# Nanobody substitutions against a Microvirga DUF6894 protein

A lone phenylalanine stood out in the site studied on this DUF6894 domain-containing protein from Microvirga. It sat on a helix rich in charged residues, beside strands carrying several leucines. All the structures described here were generated computationally, and the effects on binding were predicted from them rather than measured.

Target sequence: MPRFYLDLFLGSQSNLDEEGHEIGSLRAVEIEALRTAGELARDRLFTMREANAEDIRVEVKDEHRRPILTVTISIRVDRSGQRS

Starting nanobody: EVQLVESGGGLVQPGGSLRLSCAASGFNSSLRQMYWVRQAPGKGLEWVATIYIKWDIIYYVDSVKGRFTISRDNAKKSLYLQMNSLRAEDTAVYYCARDVSPDVDDDDVEIYFEYRGQGTLVTVSS

Predicted complex (target, then binder):
């Protein structure tokens, strides 16, 4: 079974996957990366006090630790009537 | 099916400490995150802390940072909340919760954390 590494980046915090995960296919690891990024983003609605602009990134590496895909979620709130 | 049982609540003076436990039965490896939430008397649910189990990522609500520490024991399928420097405003029923409701069309915290235990009461009072 192929081994992949899923590194997580939430703003300034990072969690590097040192052990890796055996995941059956490239499609399966893409789904896992999307799911993880979505779960982190979903929870921000109830866990963040103020700033929701920090990016969420899930970077997938193959068995040779080469980046093969990245999921990025960015949230931006533009309020009507606000001017700089 | 995961069942959650909170324990460790009680009466404590301001500045005191308590350690809450969440015992999970029927636990399987598909659980991805767990939460501590609380409900003060006459108030709605408030999120306290999150742990993403696989990645060991932990977040706290600002009002408890530096005072509360979440931890887990994978062998015992247990989640803990160490509460130090307790304050009167920490008085609440504390719940541990698994997963979140897939139906999040509104900002209803009760629905978001519906998979929770029965709770354990923490009272911080002189």
């Amino acid at each position: 079974m192929p081994r992949f590494y899923l590194d997580l980046f939430l703003g300034s915090q990072s969690n590097l996957d040192e052990e890796g995960h055996e995941i059956g296919s490239l499609r399966a690891v893409e789904i896992e990366a999307l799911r993880t990024a979505g779960e982190l983003a979903r929870d921000r609605l109830f866990t963040m006090r103020e700033a929701n602009a920090e990016d969420i990134r899930v970077e997938v590496k193959d068995e040779h630790r080469r980046p093969i895909l990245t999921v990025t979620i960015s949230i931006r709130v533009d309020r009507s009537g606000q001017r700089s | 099916e995961v069942q959650l049982v909170e324990s460790g609540g009680g009466l404590v003076q301001p500045g005191g400490s308590l350690r809450l436990s969440c015992a999970a039965s029927g636990f399987n490896s598909s659980l991805r995150q767990m939460y501590w939430v609380r409900q003060a008397p006459g108030k709605g649910l408030e999120w306290v802390a999150t742990i993403y189990i696989k990645w060991d990522i932990i977040y706290y609500v600002d009002s408890v940072k530096g005072r509360f520490t979440i931890s887990r024991d994978n062998a015992k399928k247990s989640l803990y909340l160490q509460m130090n420097s307790l304050r009167a405003e920490d008085t609440a029923v504390y719940y541990c919760a698994r997963d979140v409701s897939p139906d999040v069309d509104d900002d209803d915290v009760e629905i978001y954390f519906e998979y929770r235990g029965q709770g354990t009461l923490v009272t911080v009072s002189s």

Every substitution was in the nanobody, and each design was compared with the baseline, meaning the best design up to that point.

## CDR2 and its neighbours, from the strands to the helix

The first design changed I to V at position 57, in CDR2, and predicted affinity increased. I57 had rested against target L8 and N15, while valine, shorter by a carbon, kept only N15. The contacts did not explain the gain, but V57 entered the baseline.

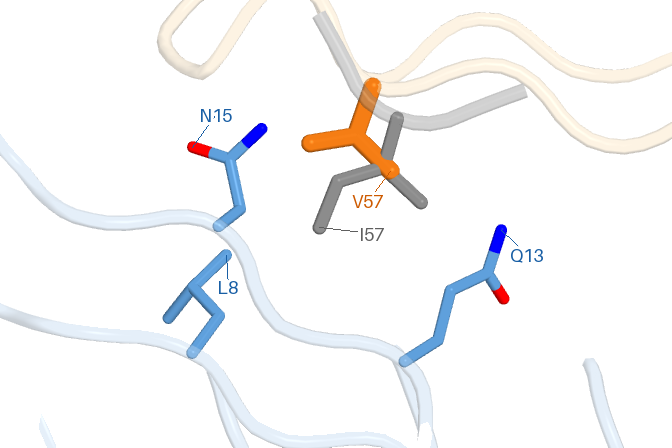
I to V at position 57 near target L8, Q13 and N15, with the old side chain gray, the new one orange and target residues blue. These views use one predicted model apiece and draw its polar contacts as dashes; the description keeps to bonds found in a majority of the models.

Combining Y to K at position 35 (CDR1) with Y to G at position 52 (CDR2) decreased predicted affinity sharply. Both tyrosines had hydrogen-bonded to target D43, with Y35 also bonding to target R42 and Y52 lying against target L40. No reliable complex emerged, plausibly because lysine and glycine could not replace rings that offered both packing surface and a hydroxyl.

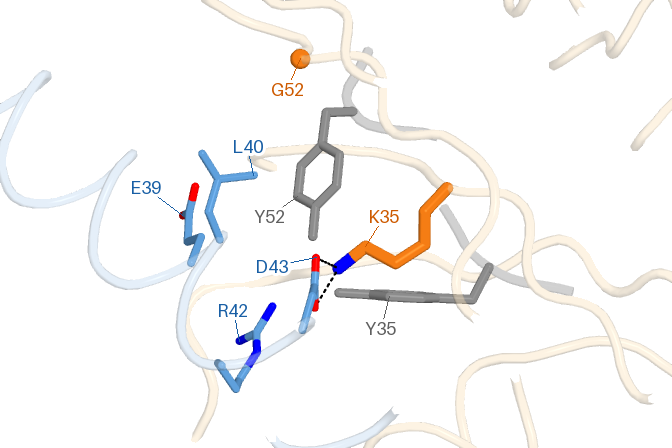
Y to K at position 35 and Y to G at position 52, with target E39, L40, R42 and D43.

The next design carried T to N at position 50, Y to W at position 59 and D to E at position 99, and predicted affinity fell steeply. In CDR2, Y59 had touched target L10 and Q13, whereas T50 and CDR3's D99 only grazed the target helix. The variant could not be placed with confidence, leaving the cause unresolved.

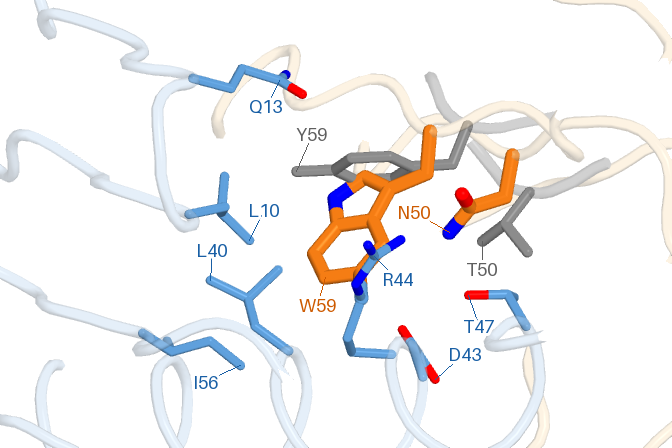
Y to W at position 59 and T to N at position 50, near target L10, Q13, D43 and T47.

With Q to G at position 33, Y to W at position 52 and P to V at position 102, predicted affinity increased. W52 kept the bond to target D43, and its larger ring covered target E39 as well as L40. In CDR3, V102 reached target F46 where proline had made no lasting contact, while G33 in CDR1 stayed marginal.

The nanobody also shifted. Its L31 met target H21 and T36 and its K54 met target D17, while its R32 lost a salt bridge to target E32. Added nonpolar contact may have helped, though no substitution was isolated. All three were carried forward.

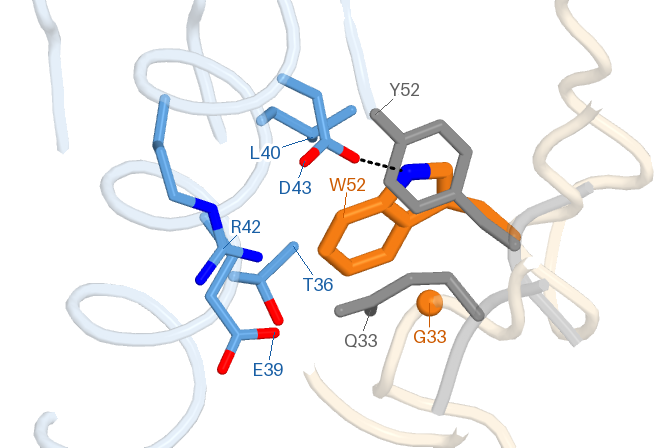
Y to W at position 52 and Q to G at position 33, with target T36, E39, L40 and D43.

## The strand surface and the end of the helix

Changing W to E at position 55 and D to W at position 99 brought a large decrease in predicted affinity. W55, in CDR2, had donated a hydrogen bond to the backbone of target L6 while nestling among target L8, N15 and T36. Glutamate could supply neither the donor nor the broad nonpolar face. Although the acidic D99 no longer sat near target E39, no convincing binding mode was found.

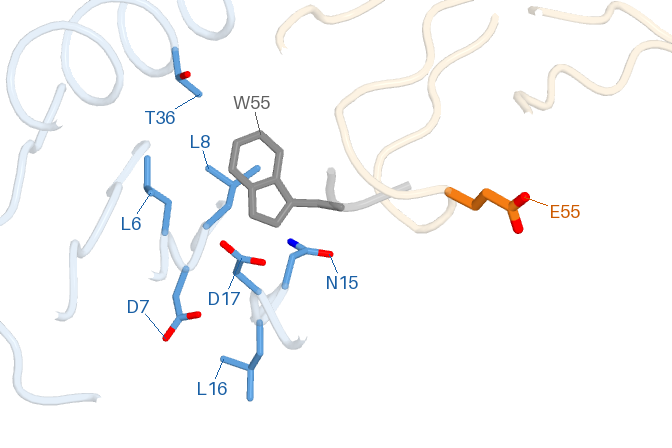
W to E at position 55, overlaid on the earlier pose beside target L6, L8, N15 and T36.

After V to T at position 100 and I to P at position 111, predicted affinity dropped heavily. Both original CDR3 residues had leaned on target F46, and the V100 backbone had bonded to target R42. The new arrangement was uncertain. A hydroxyl beside the phenyl ring, or a proline constraining the loop, could have been responsible.

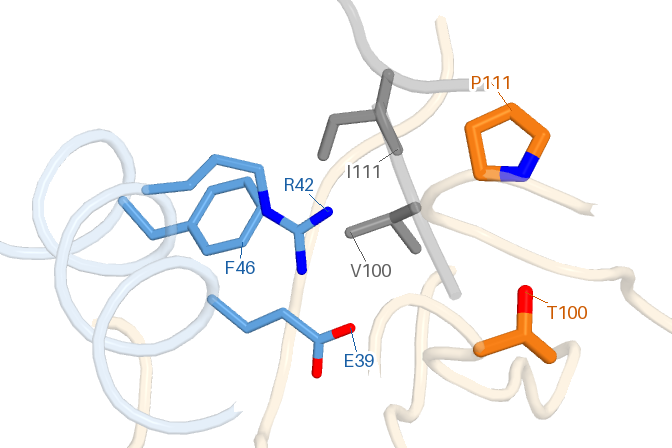
V to T at position 100 and I to P at position 111, overlaid on the earlier pose with target E39, R42 and F46.

On its own, W to Y at position 55 decreased predicted affinity. Tyrosine still lay against target L8 and T36 and found a hydrogen bond to target E32, but the bond to the target L6 backbone disappeared. The nanobody moved, gaining salt bridges to target E32 while its L31 lost target H21 and T36. This surface apparently suited the indole's shape and donor position better than the phenol's.

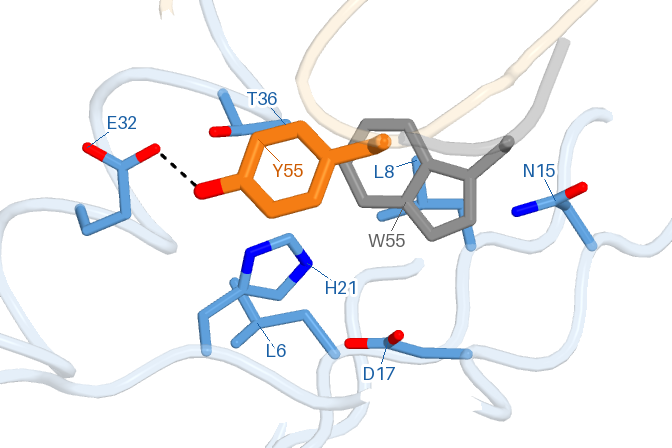
W to Y at position 55 among target L6, L8, N15, H21, E32 and T36.

## CDR1 along the helix

Replacing R with N at position 32 cut predicted affinity severely. The binder's arginine had lain along target R35, despite their like charges, and formed a salt bridge with target E39. Short, neutral asparagine gave no dependable complex, suggesting that arginine's reach and charge outweighed any repulsion.

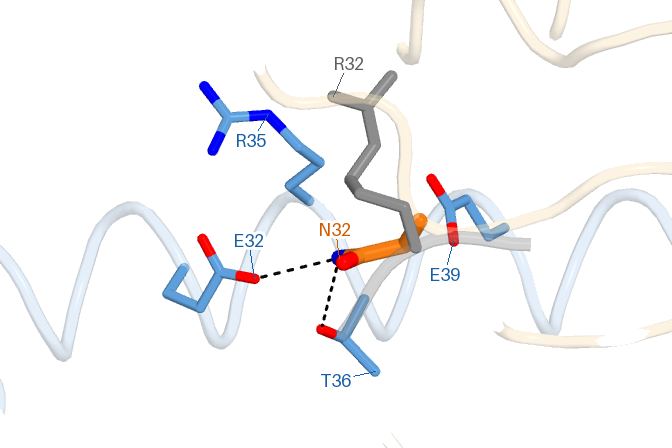
R to N at position 32, facing target E32, R35, T36 and E39.

A design with L to N at position 31, Y to T at position 59 and V to Q at position 100 showed a large decrease in predicted affinity. L31 had contacted target H21 and E32, Y59 target T47, and V100 target F46. Each substitution traded nonpolar surface for a smaller or more polar group, a possible explanation, but there was no trustworthy structure to check it against.

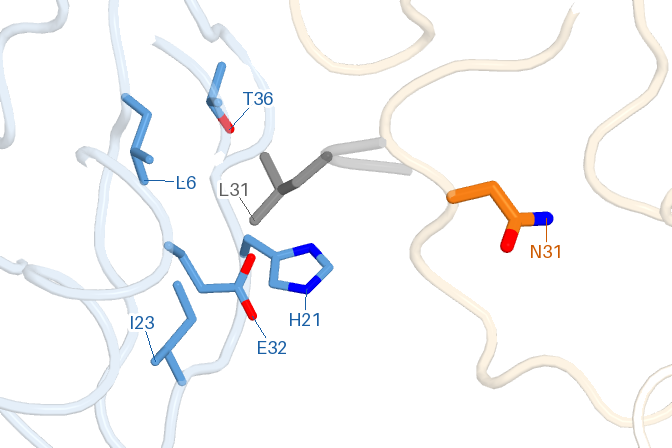
L to N at position 31, overlaid on the earlier pose near target H21, E32 and T36.

Pairing Y to A at position 35 with V to L at position 102 lowered predicted affinity greatly. L102 still touched target F46, as valine had. Alanine, however, gave up the tyrosine's hydrogen bonds to target R42 and D43 and its contact with target F46, making position 35 the likelier cause.

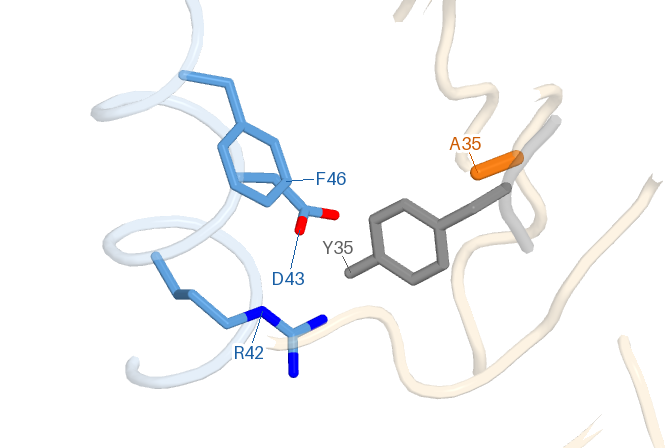
Y to A at position 35, opposite target R42, D43 and F46.

## Around target L40 and D43

When W to F at position 52 accompanied D to S at position 99, predicted affinity decreased. F52 still covered target E39 and L40 but had no donor for target D43, and S99 made no persistent contact. Binder G33 and Y35 gained bonds to target E39, while the binder's L31 backbone lost its bond to target T36. The lost bonds may have counted for more.

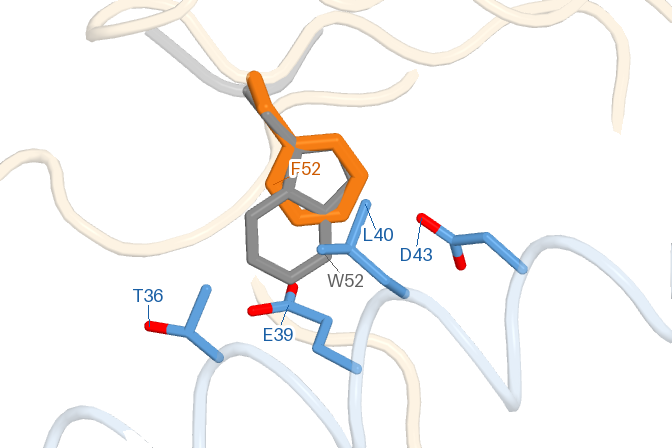
W to F at position 52, with target T36, E39, L40 and D43.

W to Y at position 52, together with I to L at position 111, increased predicted affinity. Tyrosine preserved the contacts with target E39 and L40 and the bond to target D43, and leucine took isoleucine's place against target F46. These unchanged partners offered no clear reason for the gain. Both substitutions joined the baseline.

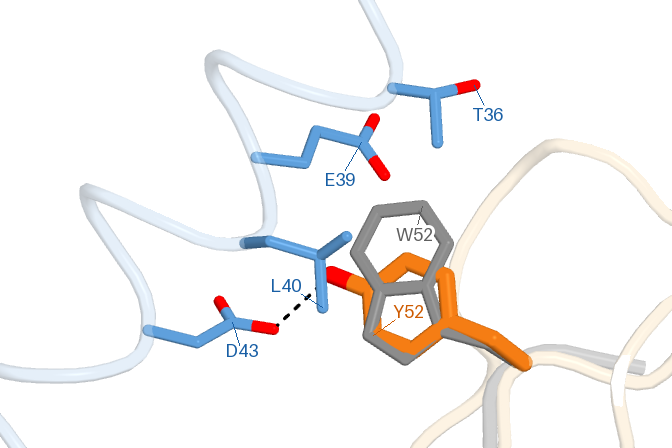
W to Y at position 52, beside target T36, E39, L40 and D43.

Introducing S to T at position 30, Y to R at position 52 and V to Y at position 100 led to a decrease in predicted affinity. T30 made no stable contact. R52 formed a salt bridge with target D43 but left target L40, and Y100 added hydrogen bonds to target R42. The nanobody shifted, pulling its L31 away from target H21, E32 and T36. The new polar bonds seemingly did not repay the lost packing.

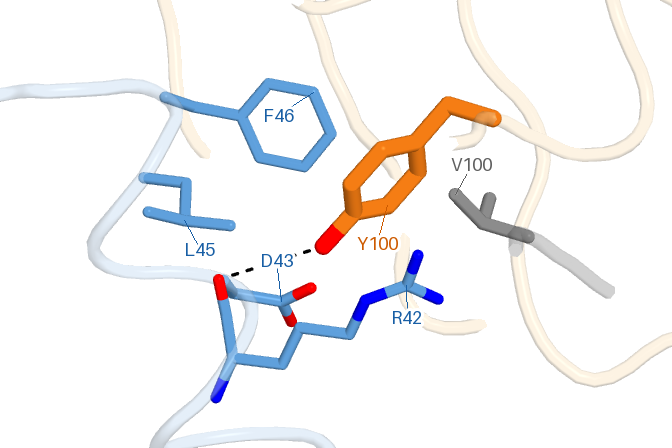
V to Y at position 100, with target R42, D43, L45 and F46.

Y to W at position 52, made alone, decreased predicted affinity sharply. The ring stayed against target E39 and L40 but this time made no bond to target D43. Hydrogen bonds from binder L31, Y35 and K54 to target T36, R42 and G20, respectively, also vanished. Since an earlier baseline had carried W52, its fit probably depended on the surrounding residues.

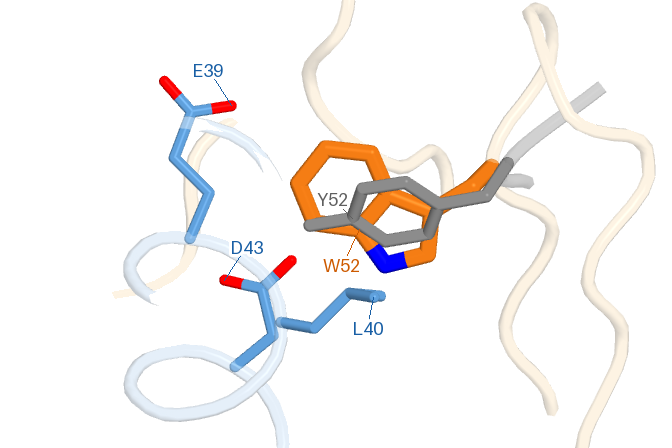
Y to W at position 52, next to target E39, L40 and D43.

## The flanks of the interface

With Y to E at position 59 and V to D at position 100, predicted affinity fell far below the baseline. Y59 had rested on target T47 and V100 on target F46, and the variant found no credible placement. Burying carboxylates at those spots would probably have been costly, because they must shed bound water.

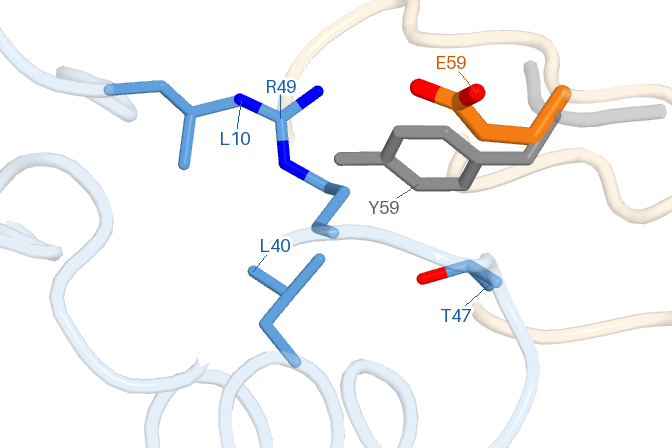
Y to E at position 59, overlaid on the earlier pose with target L10, L40, T47 and R49.

G to R at position 33 plus Y to E at position 59 also produced a steep decrease in predicted affinity. The G33 backbone had bonded to target E39, whereas R33 formed a salt bridge with target D43 but approached the like-charged target R42. E59 touched target L10 instead of T47, and the repositioned nanobody lost its L31 contacts. Either substitution could have driven the move.

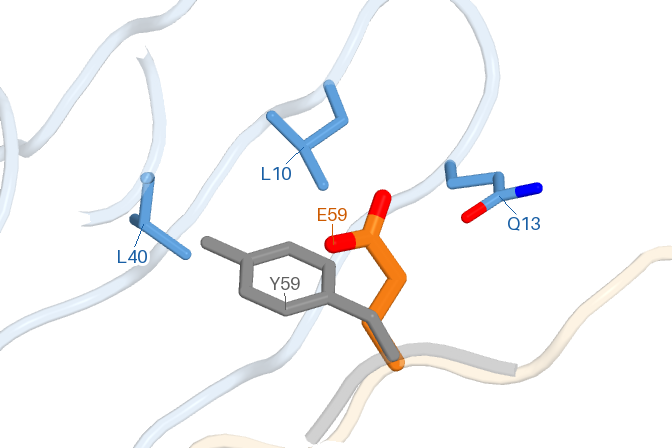
Y to E at position 59 near target L10, Q13 and L40, with the old binder overlaid on the new pose.

Combining Y to W at position 52 with K to N at position 54 increased predicted affinity, and both were kept. W52 spread over target T36, E39 and L40 without bonding to target D43. In CDR2, K54 had made a salt bridge to target D17 and a bond to the target G20 backbone, while N54 hydrogen-bonded to D17 and H21 in the same target loop. W52 alone had fared much worse on this baseline, so N54 made the difference, perhaps because its shorter side chain let the larger ring settle.

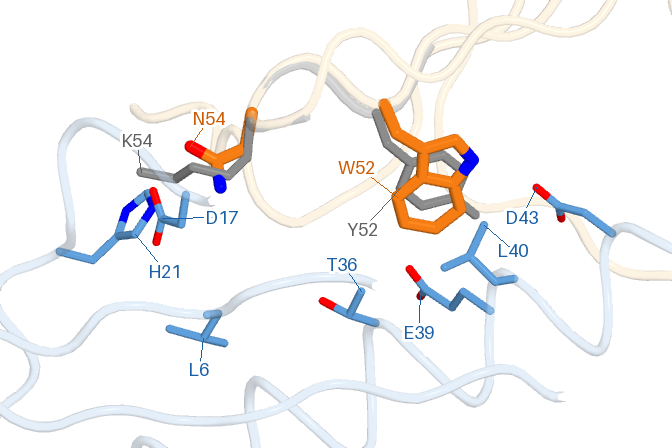
Y to W at position 52 and K to N at position 54, with target D17, H21, T36, E39, L40 and D43.

Changing T to N at position 50, V to D at position 100 and L to I at position 111 decreased predicted affinity greatly. N50 gained a bond to target D43, but neither D100 nor I111 reached target F46, and the backbone bond from position 100 to target R42 was gone. In the shifted complex, binder R32 also lost its salt bridge to target E39. Earlier baselines had tolerated I111, so suspicion fell more on the other two substitutions.

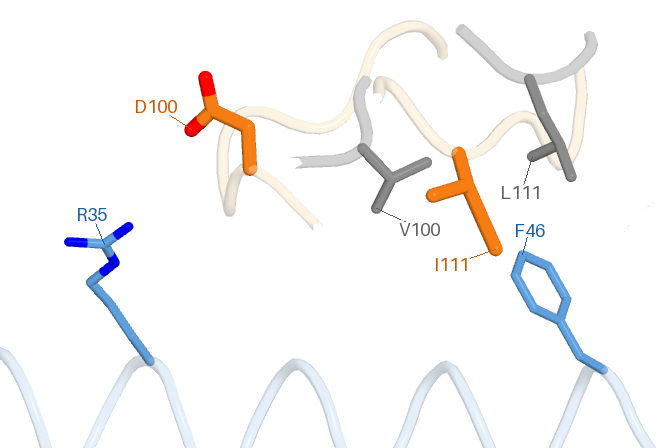
V to D at position 100 and L to I at position 111 near target R35 and F46, with the old binder overlaid on the new pose.

## The whole interface

The best design overall was the one that paired W52 with N54. It also carried G33, V57, V102 and L111, and its predicted affinity was far above that of the start.

Final nanobody: EVQLVESGGGLVQPGGSLRLSCAASGFNSSLRGMYWVRQAPGKGLEWVATIWINWDVIYYVDSVKGRFTISRDNAKKSLYLQMNSLRAEDTAVYYCARDVSVDVDDDDVELYFEYRGQGTLVTVSS

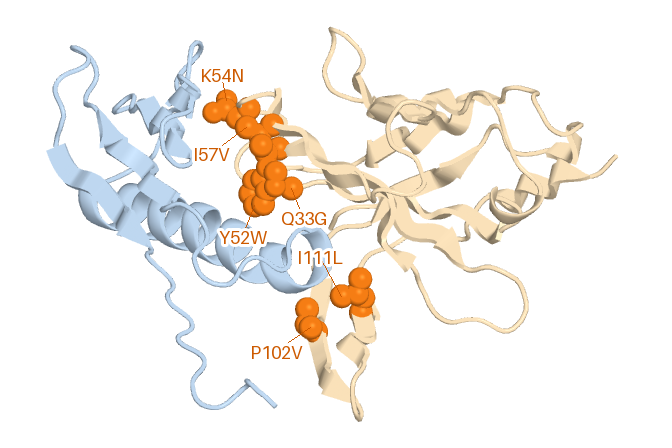
The final complex, with the target pale blue, the binder pale orange and side chains that differ from the start as orange spheres.

Along the target helix, the predictions favored a long, positive R32 reaching target E39, and Y35 hydrogen-bonding to target R42 and D43. Position 52 did best with an aromatic ring over target E39 and L40, either tyrosine or, alongside N54, tryptophan. Target F46 was best surrounded by the binder's nonpolar W47, V100 and L111, with V102 on neighbouring target L45.

Toward the strands and loop, they favored W55 bonding to the target L6 backbone, a compact V57 against target L10 and N15, a short polar N54 at target D17 and H21, and L31 against target H21 and E32.

The predictions went against designs that removed the ring at binder position 35, 52, 55 or 59, shortened R32, or put a polar or charged group at position 100, although most of these substitutions were tested only in combination. New salt bridges did not rescue predicted affinity in any design that displaced the binder's L31.